# Fitting a nanobody to an iron-sulfur cluster assembly protein

How can a binder cover a largely nonpolar surface while accommodating the polar groups scattered across it? This site on the iron-sulfur cluster assembly protein from Candidatus Bathyarchaeota archaeon posed that problem, mixing aromatic rings, prolines and aliphatic side chains with glutamate and glutamine. The binder was a nanobody, with three variable loops, CDR1 to CDR3. All structures were computer models, and all binding outcomes were predicted from them rather than measured.

Target sequence: MPVDESKLSEEERIVYNALKDIRDPELGFSIVEAGFIDEVKVEDGRARIIYHLSAPFCPPIFALQIGLDIKHKLHSLPFIRESEVILVDHWQSEEINKAIRDYKP

Starting nanobody: QVQLQESGGGLVQAGGSLRLSCAASGSVSSDFVYGWYRQAPGKLRELVAAIFSERETYYADSVKGRFTISRDNAKNTVYLQMNSLKAEDTAVYYCNAHSGDIFILDYYWGQGTQVTVSS

The predicted pose of the binder on its target:
Amino acid sequence: MPVDESKLSEEERIVYNALKDIRDPELGFSIVEAGFIDEVKVEDGRARIIYHLSAPFCPPIFALQIGLDIKHKLHSLPFIRESEVILVDHWQSEEINKAIRDYKP
Amino acid sequence: QVQLQESGGGLVQAGGSLRLSCAASGSVSSDFVYGWYRQAPGKLRELVAAIFSERETYYADSVKGRFTISRDNAKNTVYLQMNSLKAEDTAVYYCNAHSGDIFILDYYWGQGTQVTVSS
């Protein structure tokens, strides 16, 4: 489900726009323009991003790289203190999400 | 370390059928996920079908019910049976293989085979 930009708060809009710079490491398209971002929430300096890929069997190393790129981008913003980046609809999402949680940007 | 060779492409009339093969050689793993991707002129490459096992497959919505992916582990070969072909299926079809390892890039492409569907 694509994010409805009209319902984003000001901080959520800043985050969403920042995510537009993140490219699929395999094919080079913007993950935002491809519709991979399912949720952008920001509250009290805590960001939550939910994302998916084009298919559940996409190479897991690229799925992980995207999640790490999102986390890194979030922590480049001055109002973000904590982040939760969650991959959905991938056959190895549990292991990938554990790696994302453990990554310190 | 792993080579993928596609075959079976060609010219076919709309409504027809074609079967693509992808032979894998080298340091092939039984745990590889194989996929068929396609790229039409002026478009981004897209995943068409993928297979981890005979019961764990994926199909893009545009090909469901028309295409079937299968594999023969003894021959390290993956097939794409394409039925009820449409002009929109015209593309270069690429075989891909990757391991399920999240930390190691183990990711291979074939050179592609042209499929052209005429009306």
């Amino acid at each position: 489900m694509p994010v409805d930009e009209s319902k984003l708060s000001e901080e959520e809009r800043i985050v969403y726009n920042a995510l537009k710079d993140i490219r699929d490491p395999e094919l080079g398209f913007s993950i935002v323009e491809a519709g991979f971002i399912d949720e952008v929430k920001v509250e009290d300096g805590r960001a939550r991003i939910i994302y998916h890929l084009s298919a559940p069997f996409c190479p897991p190393i690229f799925a992980l790289q995207i999640g790490l790129d999102i986390k890194h981008k979030l922590h480049s913003l001055p109002f973000i203190r904590e982040s939760e980046v969650i991959l959905v609809d991938h056959w190895q999402s549990e292991e990938i999400n554990k790696a994302i949680r453990d990554y310190k940007p | 370390q792993v080579q993928l060779q596609e075959s079976g492409g060609g010219l076919v009339q709309a409504g027809g059928s074609l079967r693509l093969s992808c032979a894998a050689s080298g340091s092939v793993s039984s745990d590889f996920v194989y996929g068929w991707y396609r790229q039409a002129p002026g478009k981004l490459r897209e995943l068409v079908a993928a297979i981890f096992s005979e019961r764990e497959t994926y199909y893009a919505d545009s090909v469901k019910g028309r295409f079937t992916i299968s594999r023969d582990n003894a021959k390290n070969t993956v097939y794409l049976q394409m039925n009820s072909l449409k002009a929109e299926d015209t593309a270069v079809y690429y075989c891909n293989a990757h391991s399920g390892d999240i930390f190691i890039l183990d990711y291979y492409w074939g050179q592609g085979t042209q499929v052209t569907v005429s009306s």

Numbering runs sequentially along each chain, not by an antibody scheme. Swapped residues belong to the binder, and the partners they touch belong to the target. Each variant was built on and compared with the current lead, initially the starting nanobody.

## 1. Thr57→Ser + Ile104→Arg

Thr57 in CDR2 grazed the target's Phe57, and Ile104 in CDR3 grazed Ile61. The variant scored below the current lead. Its model gave no reliable binding position, so contacts could not explain the loss.

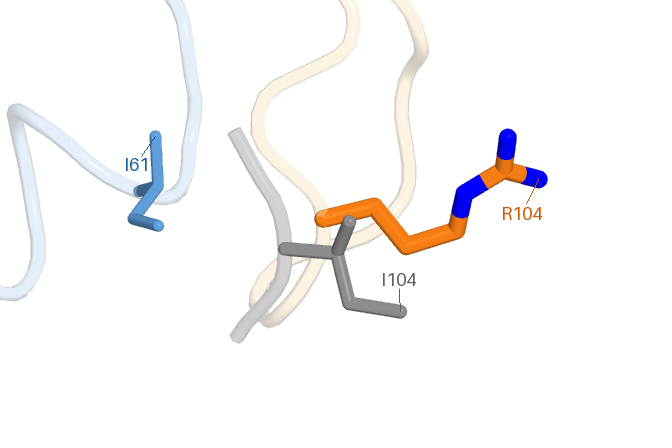
Ile104→Arg beside target Ile61, with the old side chain gray, the new one orange and the target blue. Throughout, dashed lines are the polar contacts of just the one model drawn; the text goes by what most predictions agree on, which may be fewer bonds.

## 2. Tyr58→Ile + Ile102→Val

Tyr58 in CDR2 covered the target's Ala55, Pro56 and Phe57, while Ile102 in CDR3 lay against Pro60, Glu95 and Ile96. Predicted affinity decreased sharply. No dependable arrangement emerged, though shrinking both side chains may have loosened the fit.

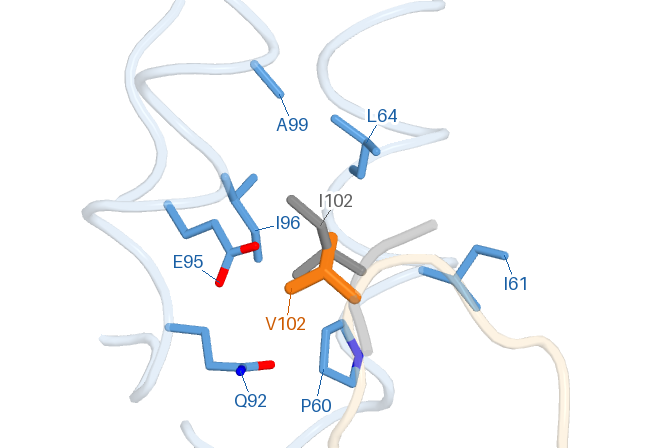
Ile102→Val among target Pro60, Leu64, Glu95 and Ile96.

## 3. Ile104→Thr + Leu105→Phe

In CDR3, Ile104 brushed the target's Ile61, and Leu105 rested on Ile61 and Phe62. The pair was predicted to destabilize the complex. The model was too uncertain to show why.

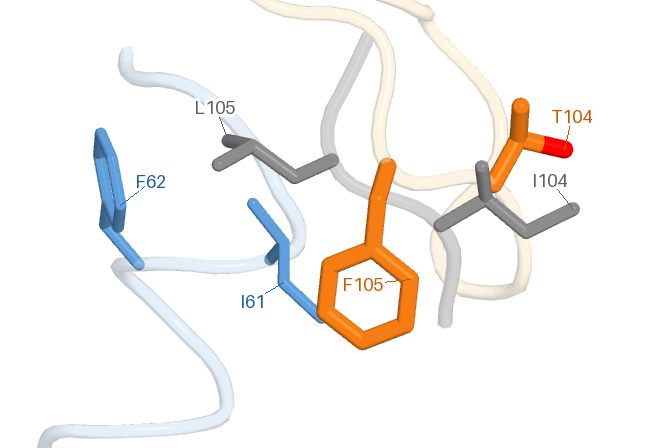
Ile104→Thr + Leu105→Phe beside target Ile61 and Phe62.

## 4. Phe52→Asn + Phe103→Trp

Phe52 in CDR2 met the target's Phe57 and Trp91, and Phe103 in CDR3 met the helical residues Leu64 and Ala99. Predicted affinity increased, and this variant became the current lead.

Both replacements kept those partners. Binder Ile102 gained Leu64, while binder Leu44 lost Phe29 and binder Tyr58 lost Ala55. Tryptophan's broader ring may have covered the helical patch better, but neither swap was tested alone.

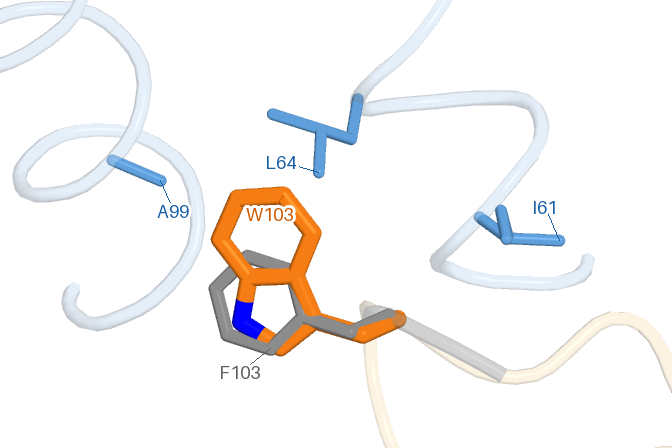
Phe103→Trp with target Ile61, Leu64 and Ala99.

## 5. Ser99→Glu + Leu105→Phe

Ser99 in CDR3 scarcely reached the target's Pro60, while Leu105 contacted Ile61 and Phe62. The variant scored far below the current lead. Those contacts persisted, and binder Leu47 and His98 gained Ala55 and Pro60, respectively. Contacts therefore left the loss unexplained, though a charge near nonpolar surface could have been costly.

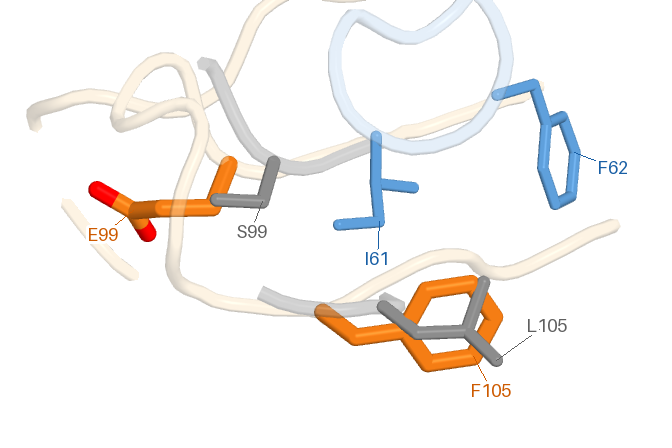
Ser99→Glu + Leu105→Phe with target Ile61 and Phe62.

## 6. Phe32→Asp + Trp103→Phe

Phe32 in CDR1 had no consistent partner, whereas Trp103 bridged the target's Leu64 and Ala99. Predicted affinity decreased. Asp32 found no steady partner either, and Phe103 held only Leu64. Reduced coverage was a plausible cause, although phenylalanine had reached Ala99 in the starting design.

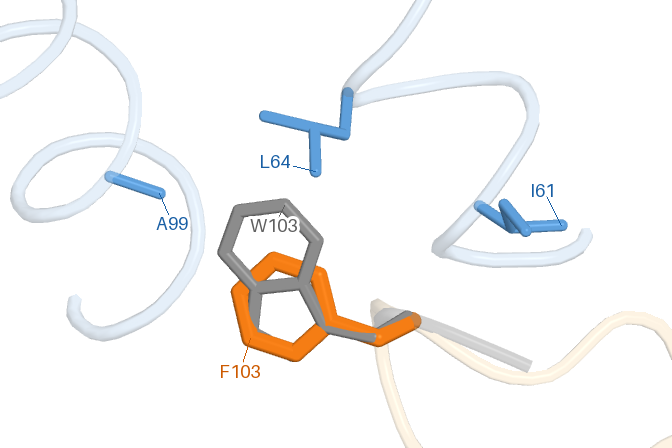
Trp103→Phe with target Ile61, Leu64 and Ala99.

## 7. Val33→Thr + Ile102→Val

Val33 in CDR1 sat against the target's Phe57 and Trp91, and Ile102 against Pro60, Leu64, Glu95 and Ile96. These swaps were predicted to destabilize the complex. Val102 kept its partners, but Thr33 only skimmed the rings, suggesting that a hydroxyl replaced a methyl poorly there.

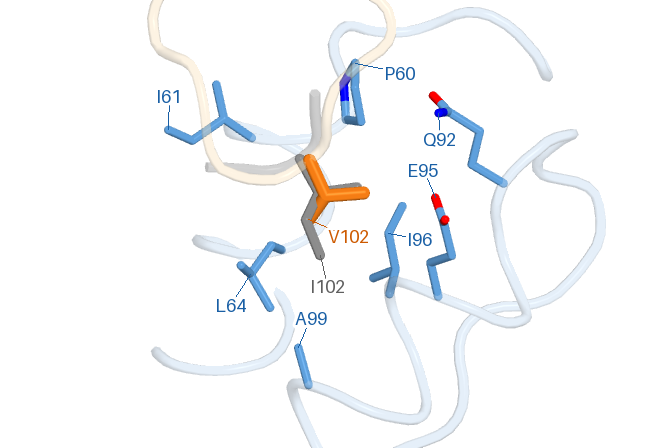
Ile102→Val near target Pro60, Leu64, Glu95 and Ile96.

## 8. Gly100→Pro

Gly100 in CDR3 made a backbone hydrogen bond to the target's Gln92. This single swap was predicted to stabilize the complex and was carried forward.

Proline preserved the bond and added packing against Trp91, while binder Leu47 and Tyr58 both gained Ala55. Because its ring restricts the backbone, proline may also have held the loop in a shape suited to binding.

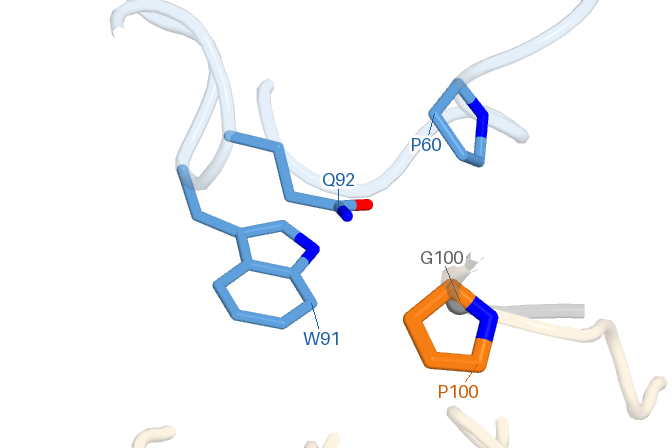
Gly100→Pro with target Pro60, Trp91 and Gln92.

## 9. Trp103→Phe + Leu105→Met

Trp103 spanned the target's Leu64 and Ala99, and Leu105 touched Ile61 and Phe62. The result scored below the current lead. Methionine retained both partners, but Phe103 again lost Ala99, consistent with a preference for the larger ring.

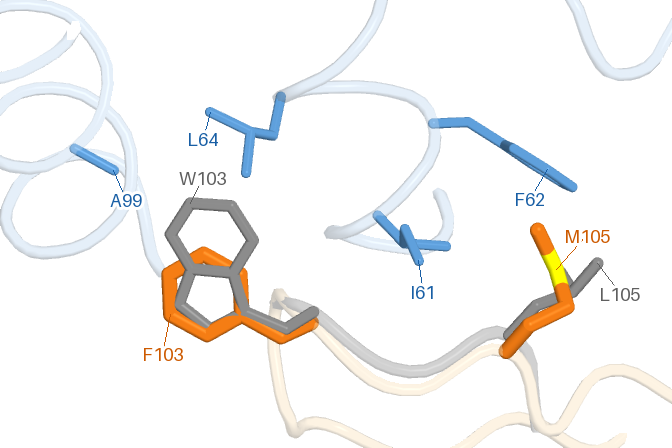
Trp103→Phe + Leu105→Met with target Ile61, Phe62, Leu64 and Ala99.

## 10. Ile51→Leu + Ser99→Ile

Ile51 in CDR2 lightly touched the target's Phe57, as Ser99 did Pro60. Predicted affinity decreased steeply. Leu51 had no steady partner, and Ile99 remained marginal. Some contacts formed elsewhere, but binder Asn52 lost Phe57, Tyr58 lost Ala55 and Pro100 lost Trp91, suggesting that the loops had shifted.

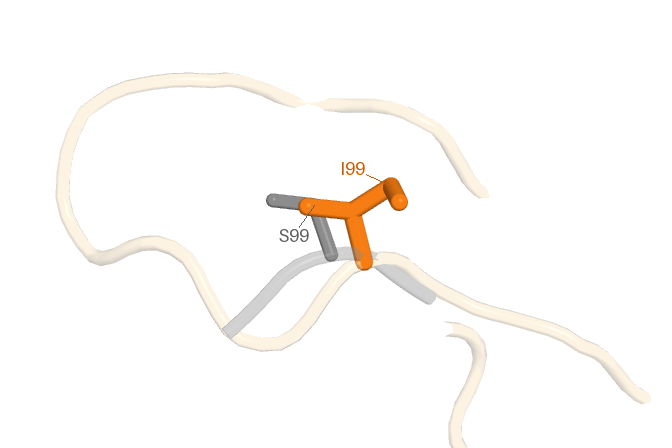
Ser99→Ile, with no target residue near enough to draw.

## 11. Ser99→Tyr + Ile104→Val

Ser99 and Ile104 made glancing contact with the target's Pro60 and Ile61, respectively. This combination was predicted to destabilize the complex. Tyr99 had no consistent partner, and Val104 still grazed Ile61. Among other shifts, binder Asn52 again lost Phe57 and Pro100 lost Trp91, perhaps because bulk at 99 disturbed the loops.

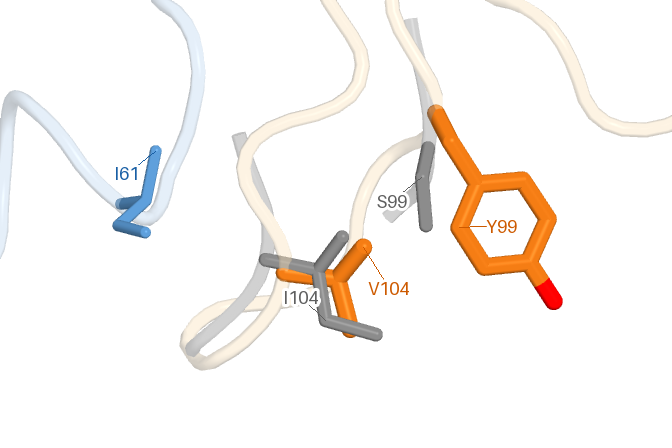
Ser99→Tyr + Ile104→Val with target Ile61.

## 12. Val33→Trp + Asn52→Ile

In the current lead, Val33 contacted the target's Trp91, and Asn52 contacted Phe57 and Trp91. The variant scored far below that lead. Trp33 reached Phe57, Pro60, Trp91 and Gln92, but Ile52 kept only Trp91, which binder Pro100 lost. The large ring may have crowded its neighbors.

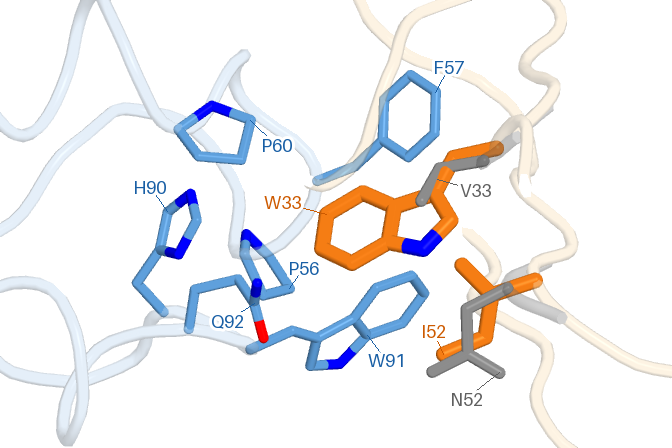
Val33→Trp + Asn52→Ile among target Phe57, Pro60, Trp91 and Gln92.

## 13. Asn52→Leu + Ile102→Thr

Asn52 adjoined the target's Phe57 and Trp91, while Ile102 nestled among Pro60, Leu64, Glu95 and Ile96. A large decrease in predicted affinity followed. Leu52 kept both rings, but Thr102 retained only Leu64, probably being too small and polar for that space.

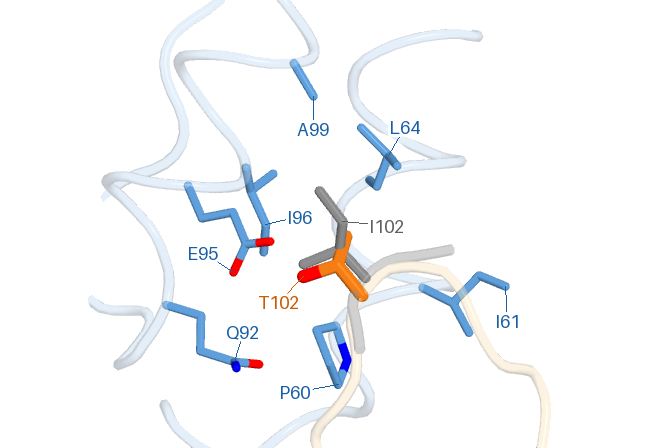
Ile102→Thr with target Pro60, Leu64, Glu95 and Ile96.

## 14. Asn52→Val + Tyr58→Val

Asn52 touched the target's Phe57 and Trp91, and Tyr58 lay along Ala55, Pro56 and Phe57. The swaps were predicted to destabilize the complex greatly. Val52 kept its partners, but Val58 reached only Phe57, and binder Leu47 lost Ala55. Valine at 58 was likely too short to cover this loop.

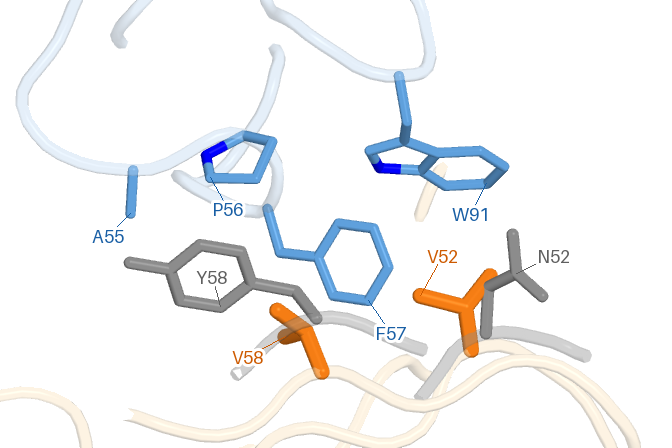
Asn52→Val + Tyr58→Val with target Ala55, Pro56, Phe57 and Trp91.

## 15. Glu54→Asp + Tyr107→Leu

Glu54 in CDR2 had no steady partner. Tyr107 in CDR3 hydrogen-bonded to the target's Glu26 and leaned on Glu26, Pro59 and Phe62. The variant scored above the current lead and replaced it.

Asp54 also lacked a partner, and Leu107 touched only Phe62, so contacts did not explain the gain. Hydrogen bonds compete with water, and the lost one may have contributed little.

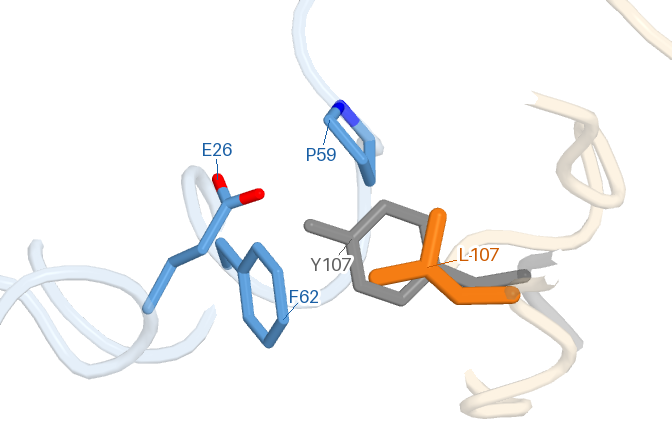
Tyr107→Leu with target Glu26, Pro59 and Phe62.

## 16. Ser99→Glu + Pro100→Ile

Ser99 skimmed the target's Pro60, while Pro100 rested on Trp91 and hydrogen-bonded to Gln92. Predicted affinity decreased sharply. Ile100 kept the backbone bond but lost Trp91, Glu99 stayed marginal, and binder Leu47 lost Ala55. Either the new charge or the loss of proline's ring could have been responsible.

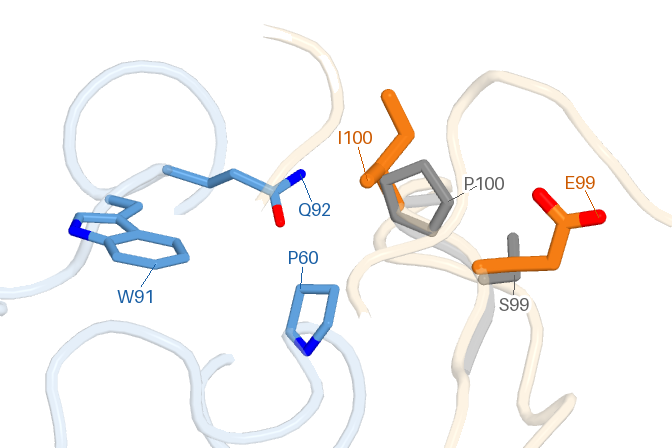
Ser99→Glu + Pro100→Ile with target Pro60, Trp91 and Gln92.

## 17. Tyr58→Trp + Ser99→Leu

Tyr58 covered the target's Ala55, Pro56 and Phe57, and Ser99 brushed Pro60. This variant scored below the current lead. Trp58 kept those partners, while Leu99 had no steady one. Binder Tyr37 and Asn96 gained hydrogen bonds to Glu26, and binder Arg45 reached Leu27, but Leu47 lost Ala55. Enlarging position 99 may have outweighed the additions.

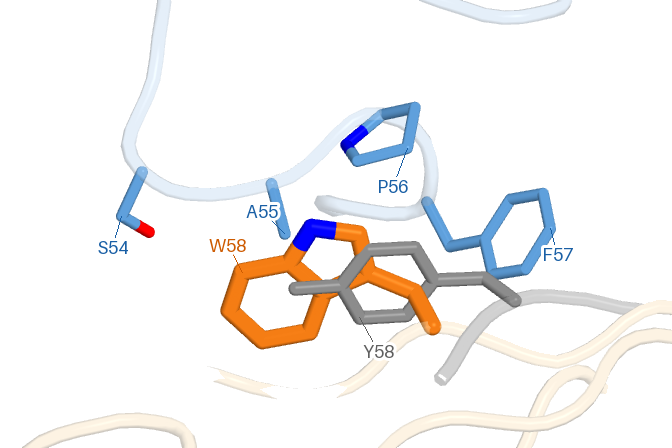
Tyr58→Trp with target Ser54, Ala55, Pro56 and Phe57.

## 18. Trp103→Tyr + Leu105→Asn

Trp103 met the target's Leu64 and Ala99, and Leu105 met Ile61 and Phe62. Together, the swaps were predicted to destabilize the complex. Tyr103 lost Ala99 and Asn105 lost Phe62, probably leaving more nonpolar surface uncovered.

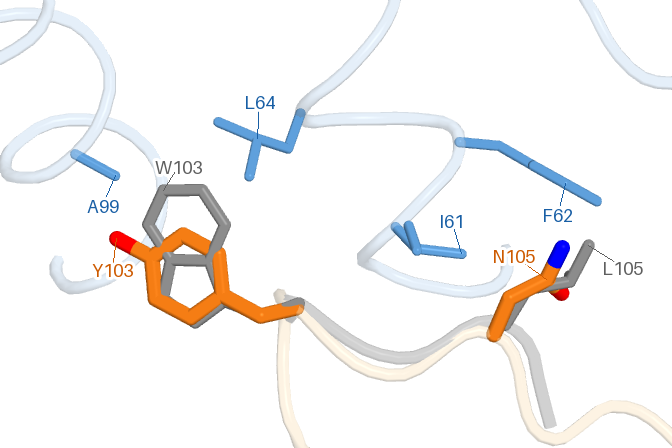
Trp103→Tyr + Leu105→Asn with target Ile61, Phe62, Leu64 and Ala99.

## The final design and what the target favored

Variant 15 was the best overall, scoring far above the start with a confidently modeled interface. It carried Phe52→Asn + Glu54→Asp + Gly100→Pro + Phe103→Trp + Tyr107→Leu. Only the proline's benefit was isolated.

Final nanobody: QVQLQESGGGLVQAGGSLRLSCAASGSVSSDFVYGWYRQAPGKLRELVAAINSDRETYYADSVKGRFTISRDNAKNTVYLQMNSLKAEDTAVYYCNAHSPDIWILDLYWGQGTQVTVSS

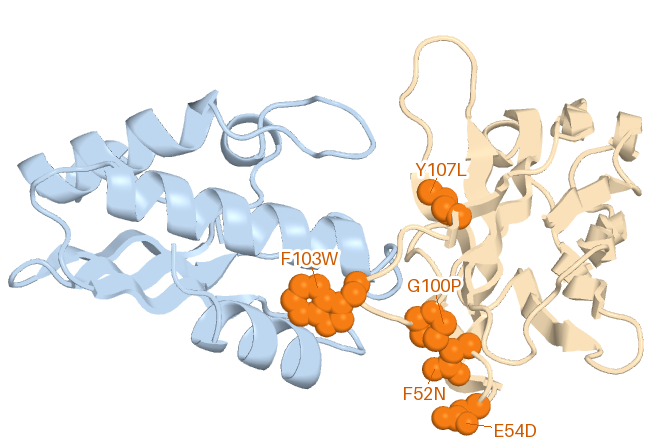
The final complex, with the target pale blue, the binder pale orange and side chains changed from the start as orange spheres.

Against the target's helices, the predictions favored a hydrophobic CDR3: Ile102 among Pro60, Leu64, Glu95 and Ile96, a broad Trp103 across Leu64 and Ala99, Leu105 on Ile61 and Phe62, and Leu107 beside Phe62. Against its loops, they favored Tyr58 along Ala55 to Phe57, a compact Asn52 by Phe57 and Trp91, and a rigid Pro100 touching Trp91 while hydrogen-bonding to Gln92.

The predictions argued against bulk or charge in place of binder Ser99, smaller side chains at 58, 102 or 103, aliphatic replacements for Asn52, a polar or very large residue at 33, and every replacement tried for Leu105. These cautions all came from paired swaps, so each remained an inference. Overall, predicted affinity seemed to depend more on well-fitted side chains than on simply adding contacts.